# Side-chain replacements in a nanobody against PqqD

The target is pyrroloquinoline quinone biosynthesis protein PqqD from *Methylacidiphilum caldifontis*.

Target sequence: MDVEMVNRVEIPDWICYERIDNEIIMVDPTTWQYYKLDNYGAVLWEKLVALKGDVKALKNWVFEHFEADPQQMGKDIDLFIQRLVENGILVKPEVEKNPSFQG

Starting nanobody (the binder), numbered sequentially: QVQLVETGGGLVQAGGSLRLSCATSGFDLSDYTTGWYRQAPGKERELVASIGLFGITDYADSVKGRFTISRDNAKNTISLEMNSLKPDDTAVYYCNITDFLFGGTVNWGQGTQVTVSS

Modelled complex:
Amino acid sequence: MDVEMVNRVEIPDWICYERIDNEIIMVDPTTWQYYKLDNYGAVLWEKLVALKGDVKALKNWVFEHFEADPQQMGKDIDLFIQRLVENGILVKPEVEKNPSFQG
Amino acid sequence: QVQLVETGGGLVQAGGSLRLSCATSGFDLSDYTTGWYRQAPGKERELVASIGLFGITDYADSVKGRFTISRDNAKNTISLEMNSLKPDDTAVYYCNITDFLFGGTVNWGQGTQVTVSS
């Protein structure tokens, strides 16, 4: 199964997080897993939260506010999202359309 | 296996310059936050400079304007250009990588000594 780009994600209500200095500490109380976003990941997380999980809008914001290769920035954002989804911190919704599940 | 090897340290007079290099292998450098730390005798290790997602850099106040961190993903190297060196910059300098999601230092190098004479 190929990895698919995600346009939108859901942020579960039960993820507990707190900003400490330039970093974010997160805890998943269902698994007792602890995470720490560095200063760069913390910026992305807070912006993603402010955008209510709209990954497309997050990419547009990053492209407007940073001077780097857009293709590389897009790859970095996709990796960030994928790793958060893989760890259960973000959830893929059915919002893009139940693509009849490609089934 | 992940490896980090620092080079470029040495003895230099105050006001001089050095360029530290960190050769990396066993991972894709662009997937990590990387940085330089230093530790003087009897002191805790402190961040000097880091470079993270999108190439965004951050510096300790004590080195701003004098030090420049850079990353060359094609050569798997992280560099620290140090100018206008002061005796207070004397320390062992370490490069490291951290995982931006899991926060902890993944690896340290063995360090390279920088000594700045007055």
């Amino acid at each position: 199964m190929d990895v698919e780009m995600v346009n939108r994600v859901e942020i579960p209500d039960w993820i507990c997080y707190e900003r400490i200095d330039n970093e974010i500490i997160m805890v998943d109380p269902t698994t007792w897993q602890y995470y720490k976003l560095d200063n760069y990941g913390a910026v992305l997380w807070e912006k993603l939260v402010a955008l209510k999980g709209d990954v497309k809008a997050l990419k547009n914001w990053v492209f407007e506010h940073f001077e780097a290769d857009p293709q590389q920035m897009g790859k970095d954002i996709d990796l960030f999202i994928q790793r958060l989804v893989e760890n259960g911190i973000l959830v893929k919704p059915e919002v893009e359309k139940n693509p009849s599940f490609q089934g | 296996q992940v490896q980090l090897v620092e080079t470029g340290g040495g003895l230099v007079q105050a006001g001089g310059s050095l360029r530290l290099s960190c050769a990396t292998s066993g991972f894709d450098l662009s997937d990590y936050t990387t940085g330089w730390y230093r530790q003087a005798p009897g002191k805790e290790r402190e961040l000097v400079a880091s470079i993270g997602l999108f190439g965004i850099t951050d510096y300790a106040d004590s080195v701003k304007g004098r030090f420049t961190i850079s990353r060359d993903n094609a050569k798997n190297t992280i560099s620290l250009e140090m100018n206008s060196l002061k005796p207070d910059d004397t320390a062992v300098y370490y490069c490291n990588i951290t995982d931006f999601l899991f926060g902890g230092t993944v690896n340290w190098g063995q360090g390279t000594q920088v000594t700045v004479s007055s």

All structures and outcomes below come from computation, and none has been measured in the laboratory.

## 1. D31E and F54L

Replacing the binder's Asp31 in CDR1 and Phe54 in CDR2 gives a predicted gain over the starting design. Glu31 lies against the target's Leu79, as the aspartate did. Leu54 stays in the hydrophobic pocket formed by the target's Leu44, Val62 and Met73, trades Ile77 for Phe66, and forms a backbone hydrogen bond to Asp76. A smaller side chain may seat this loop better, although the binder's CDR3 also adds contacts and neither replacement is tested alone. Both are carried forward in the running best.

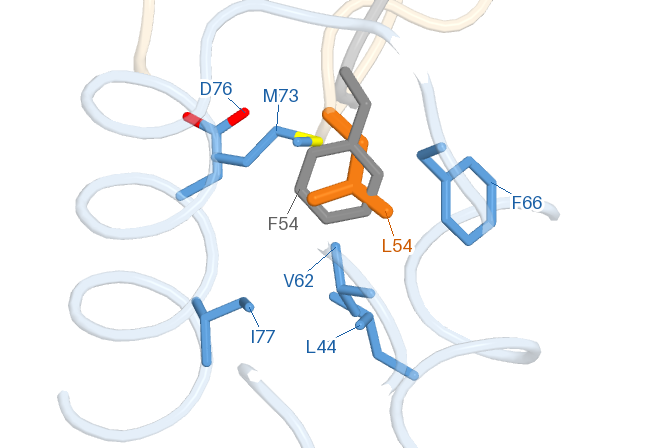
F54L among the target's Leu44, Val62, Phe66, Met73, Asp76 and Ile77, with the old side chain gray, the new one orange and target residues blue. Throughout, dashed lines are the polar contacts of just the one model drawn; a bond that most other predictions lack is treated as absent in the text.

## 2. L54E and F100Q

This pair brings a large predicted loss, and the complex can no longer be modelled reliably. In the running best, the binder's Leu54 occupies the hydrophobic pocket, while its Phe100 in CDR3 rests on the target's Phe80 and Arg83. Both replacements put polar groups in place of nonpolar ones, and Glu54 would probably be costly to bury near the target's acidic Asp76.

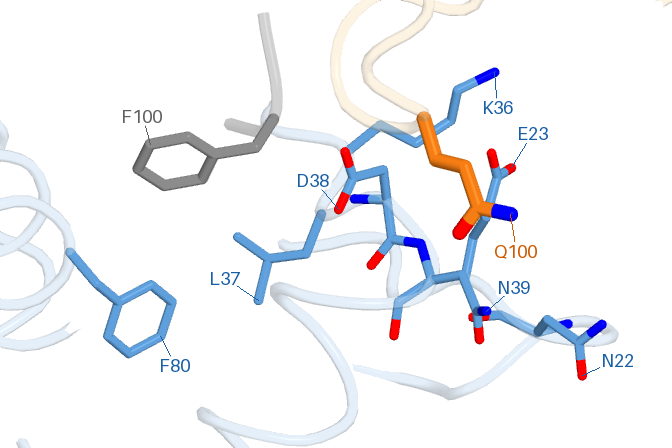
F100Q laid onto the earlier design's pose, near the target's Lys36, Leu37, Asp38, Asn39 and Phe80.

## 3. L54W and L101W

Tryptophan at both binder positions produces a predicted loss. The pose shifts, and Trp54 gives up the target's Leu44 while reaching Ala68. In CDR3, Leu101 lay among the target's Tyr35, Leu37, Leu84 and Ile89, with a backbone hydrogen bond to Lys36. Trp101 instead meets Gly41, Leu44 and Phe80, keeping only Arg83 from before. The binder's Phe100 also loses its backbone bond to the target's Asp38. The large rings appear to fit only by displacing the loops.

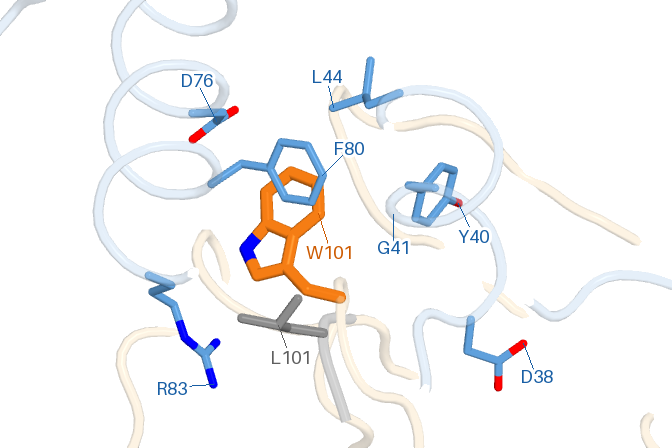
L101W, with the old binder laid onto the new pose, near the target's Gly41, Leu44, Phe80 and Arg83.

## 4. T33I and T57I

A predicted loss follows when these binder threonines become isoleucines. Thr33 in CDR1 hydrogen-bonds to the target's Asp38, whereas Ile33 can only rest against it, a poor match for a carboxylate. Position 57 in CDR2 grazes the target's Tyr40 with either side chain. The binder's Phe100 again loses its backbone bond to Asp38, and its Leu101 leaves the target's Leu37 and Ile89, so disturbance of CDR3 may contribute.

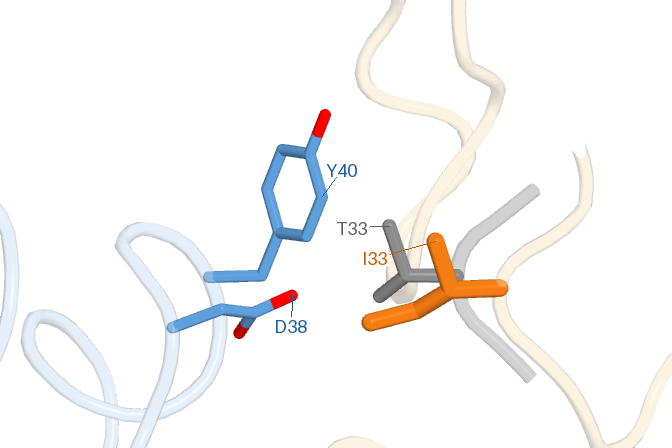
T33I beside the target's Asp38 and Tyr40.

## 5. G52S and F100N

The outcome is a large predicted loss, with no dependable placement of the binder. Its Gly52 in CDR2 only brushes the target's Tyr40, while its Phe100 covers Phe80 and part of Arg83. As in step 2, a polar amide replaces that ring, which suggests a need for nonpolar surface at position 100. An effect of Ser52 cannot be excluded.

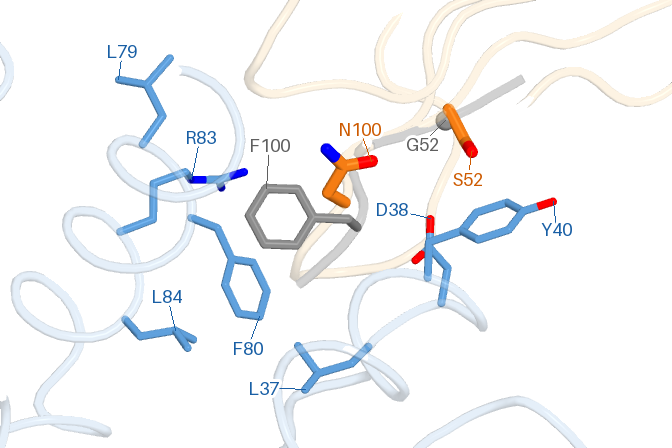
F100N and G52S, with the target's Asp38, Tyr40, Phe80 and Arg83.

## 6. I56T and L101F

These replacements cause a large predicted loss and leave the binding mode unresolved. The binder's Ile56 in CDR2 lies against the target's Tyr40 and Phe66, and threonine offers those rings less hydrocarbon. Phe101 may be too bulky for the site that Leu101 fills between the target's Tyr35 and Leu84, in keeping with the displaced tryptophan of step 3.

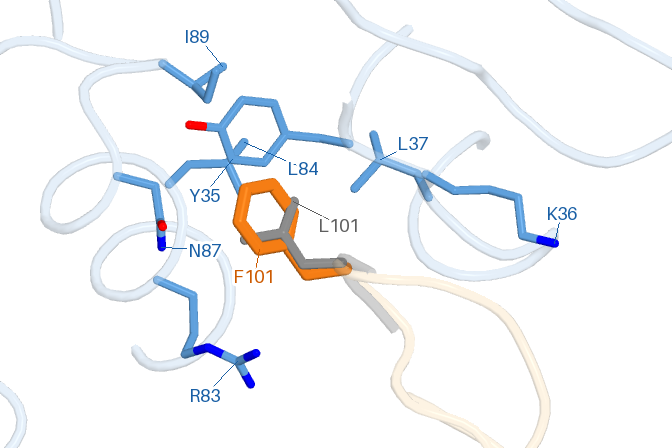
L101F among the target's Tyr35, Leu37, Arg83, Leu84, Asn87 and Ile89.

## 7. S30T and G103R

Together, these give a large predicted loss, without a credible model of the complex. The binder's Ser30 in CDR1 makes only glancing contact with the target's Gln72 and Asp76, as does its Gly103 in CDR3 with Lys36. Such light contacts explain little, although Arg103 might restrict the loop or repel the lysine.

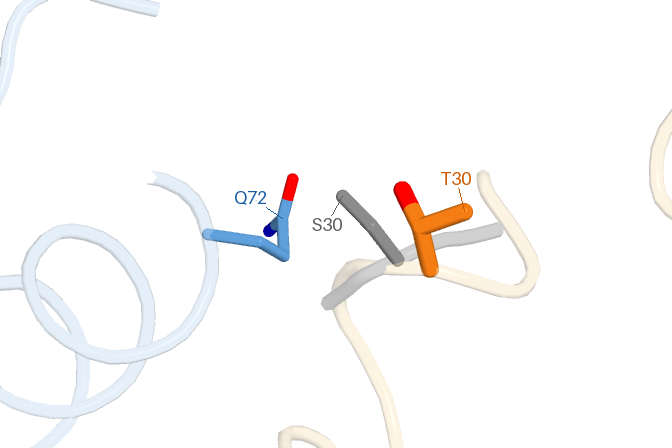
S30T near the target's Gln72.

## 8. F100L and L101V

Shrinking these neighbouring CDR3 residues yields a predicted gain. The binder's Leu100 now meets the target's Asp76, and Val101 takes over Phe80 and Arg83 from the former Phe100. The binder's Phe102 adds the target's Leu37 and covers much of the patch that Leu101 held.

The backbone bonds to the target's Asp38 and Lys36 disappear, as does the hydrogen bond from the binder's Thr33. In exchange, the binder's Asp28 forms a salt bridge, and its Ser30 a hydrogen bond, with the target's Lys75. Smaller aliphatic side chains seem to let the loops settle along this target helix. Both replacements join the running best.

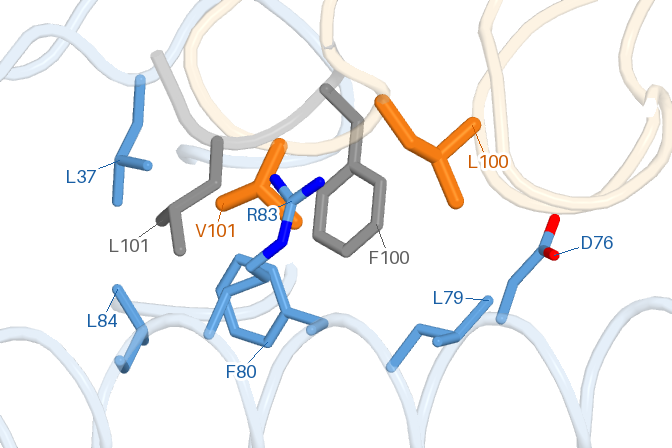
L101V and F100L, with the old binder laid onto the new pose, near the target's Asp76, Leu79, Phe80 and Arg83.

## 9. E31R and L53A

With this pair comes a large predicted loss and no trustworthy pose. The binder's Glu31 rests on the target's Leu79, on a helix that also carries Lys75 and Arg83, so a positive charge may be unwelcome. In CDR2, alanine removes most of the side chain with which Leu53 reaches the target's Tyr40, Leu44 and Asp76. Either change could be responsible.

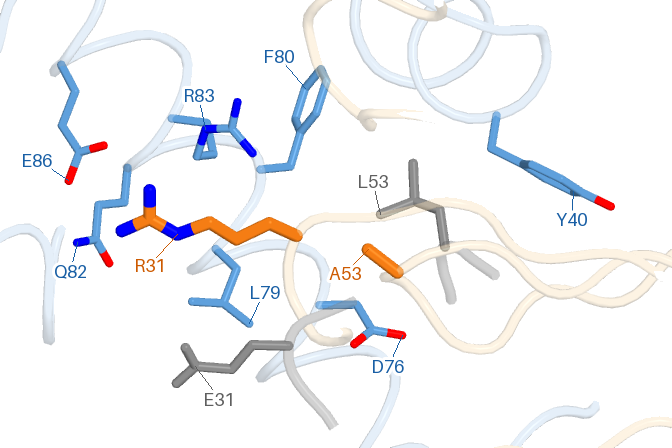
L53A and E31R, with the target's Tyr40, Asp76, Leu79, Phe80 and Arg83.

## 10. E31R and L54Y

Combining Arg31 with Tyr54 results in a large predicted loss, and the binder's position is again uncertain. The recurrence of Arg31 raises suspicion of the charge reversal without isolating it. Tyrosine also brings bulk and a hydroxyl to the pocket where the binder's Leu54 touches the target's Leu44, Val62, Phe66, Met73 and, now, Ile77.

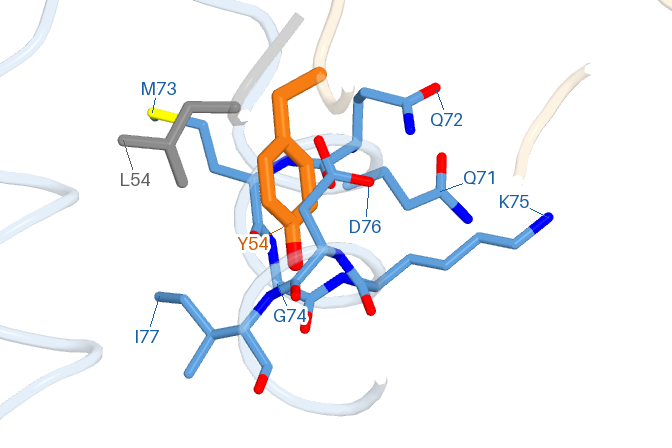
L54Y laid onto the earlier design's pose, near the target's Gln72, Met73, Asp76 and Ile77.

## 11. L54W and L100Y

The two aromatic replacements lead to a large predicted loss, with no convincing complex. The binder's Trp54 probably crowds the pocket that suits leucine. Its Leu100 sits against the target's Asp76, and although phenylalanine was accommodated at position 100 earlier, the arrangement adopted in step 8 may leave too little room for a ring.

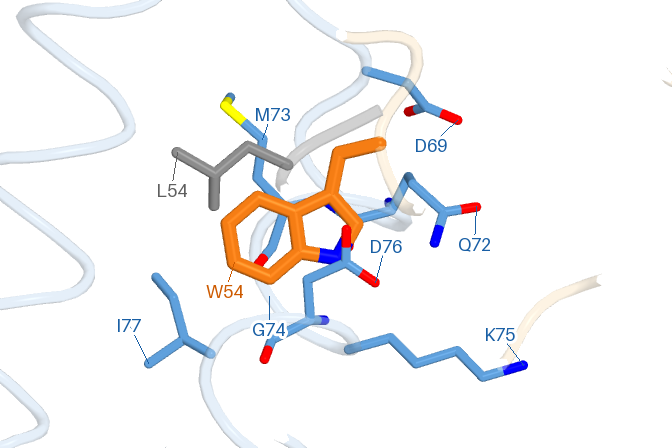
L54W laid onto the earlier design's pose, near the target's Gln72, Met73, Asp76 and Ile77.

## 12. E31L and L54F

This step gives a large predicted loss, and no reliable pose emerges. Leucine at binder position 31 might be expected to suit the target's Leu79, but it removes a negative charge near the basic residues of that helix. Phe54 fitted the pocket in the starting design, so either the lost charge matters or the rearranged interface no longer accepts the ring.

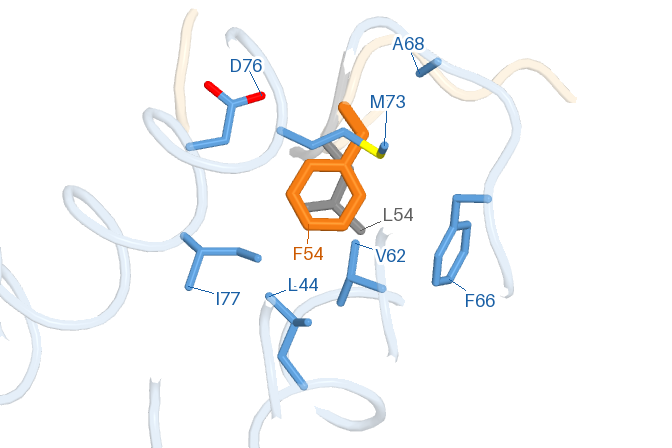
L54F among the target's Leu44, Val62, Phe66, Met73, Asp76 and Ile77.

## 13. D99E and V101T

Although both replacements are conservative, they incur a large predicted loss and the docking becomes uncertain. The binder's Asp99 in CDR3 forms a salt bridge with the target's Arg83, and the longer glutamate may misplace the charge. Thr101 keeps valine's shape but presents a hydroxyl where a methyl group suits the target's Phe80.

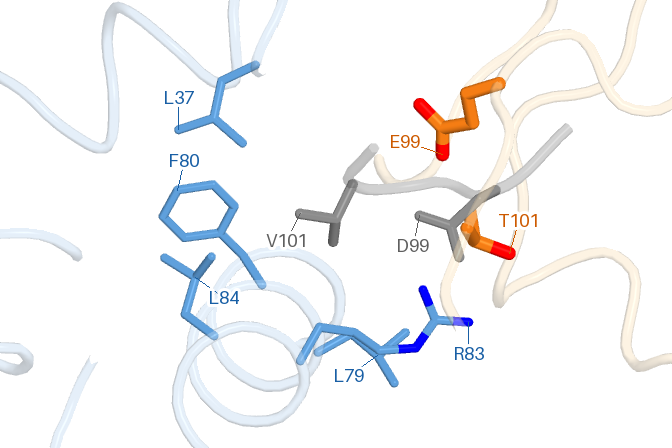
V101T and D99E laid onto the earlier design's pose, near the target's Leu79, Phe80 and Arg83.

## 14. E31Y and F102M

A large predicted loss accompanies this pair, which cannot be placed on the target with confidence. The binder's Phe102 spans the target's Tyr35, Leu37, Leu84, Asn87 and Ile89, a largely nonpolar patch that flexible methionine may fill less well than a flat ring. Tyr31 again removes the binder's acidic group beside the target's Leu79.

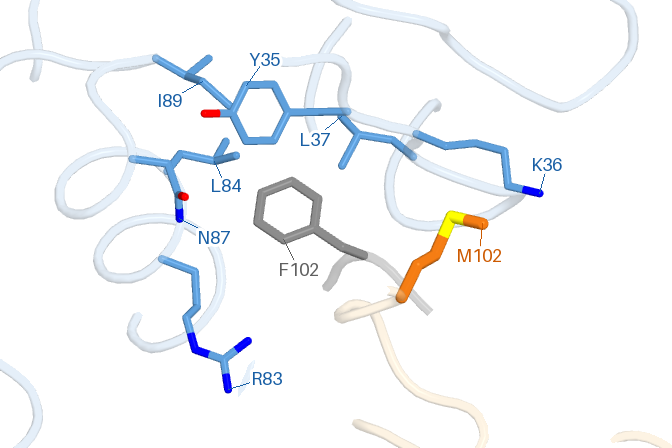
F102M among the target's Tyr35, Leu37, Leu84, Asn87 and Ile89.

## 15. G52V and D58E

These CDR2 replacements deliver a predicted gain. The binder's Gly52 only skimmed the target's Asp76, whereas Val52 sets a nonpolar side chain against Tyr40. Glu58 just reaches the target's Asn39 and Tyr40, where Asp58 had no lasting contact. Better coverage of the tyrosine is a plausible cause, though the two contributions are not separated. Both enter the running best.

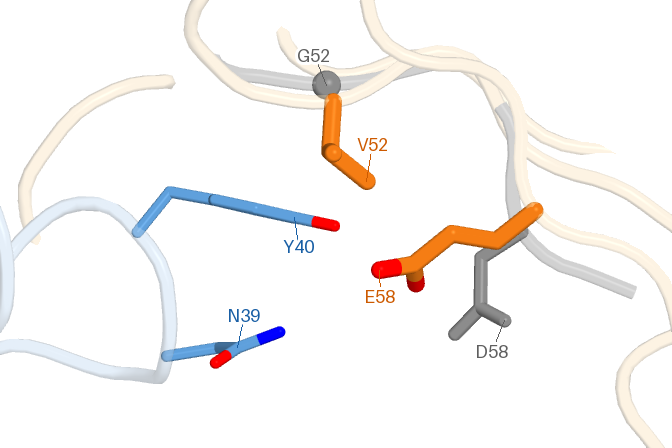
G52V and D58E beside the target's Asn39 and Tyr40.

## 16. T98R and T105V

Replacing these CDR3 threonines brings a predicted gain, and both changes are kept. Neither binder position makes persistent contact with the target before or after, so the contacts do not explain the result. An indirect effect on loop shape is possible.

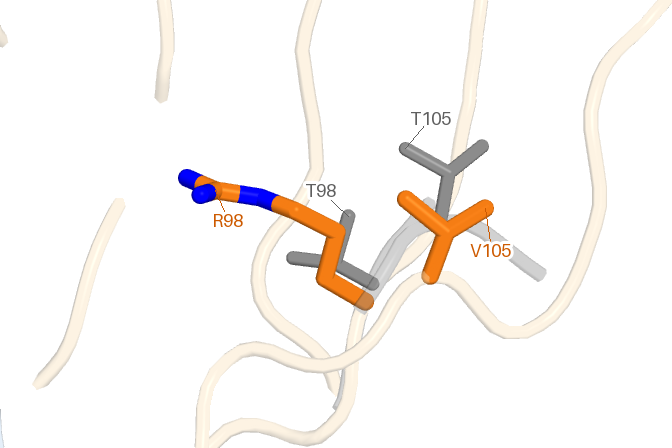
T98R and T105V, with no target residue close enough to be drawn.

## The resulting design

The best design overall carries D31E, G52V, F54L, D58E, T98R, F100L, L101V and T105V. It shows a large predicted gain over the start, and its interface is modelled with confidence.

Final sequence: QVQLVETGGGLVQAGGSLRLSCATSGFDLSEYTTGWYRQAPGKERELVASIVLLGITEYADSVKGRFTISRDNAKNTISLEMNSLKPDDTAVYYCNIRDLVFGGVVNWGQGTQVTVSS

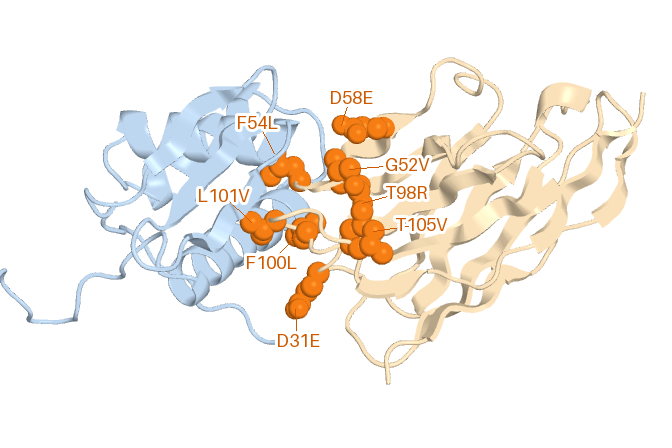
The whole final complex, with the target pale blue, the binder pale orange and side chains that differ from the start as orange spheres.

## What the predictions favor

The predictions favor compact hydrophobic side chains in CDR2. Leucine at binder position 54 fills the target's pocket of Leu44, Val62, Phe66, Met73 and Ile77, while the binder's Val52, Leu53 and Ile56 cover the target's Tyr40. In CDR3, the favored pattern is small aliphatic residues at 100 and 101, along the target's Asp76, Leu79 and Phe80, followed by phenylalanine at 102 against the patch around Tyr35 and Leu84.

Polar contacts complete the interface. The binder's Asp28 and Ser30 engage the target's Lys75, its Asp99 pairs with Arg83, and its backbone at 54 and 55 hydrogen-bonds to Asp76. An acidic residue is favored at binder position 31.

The predictions argue against large rings at binder positions 54 and 101, polar side chains at 54, 56, 100 and 101, trimming Leu53, and removing the negative charge at 31. Because every step changes a pair of residues, these preferences for individual positions remain inferences.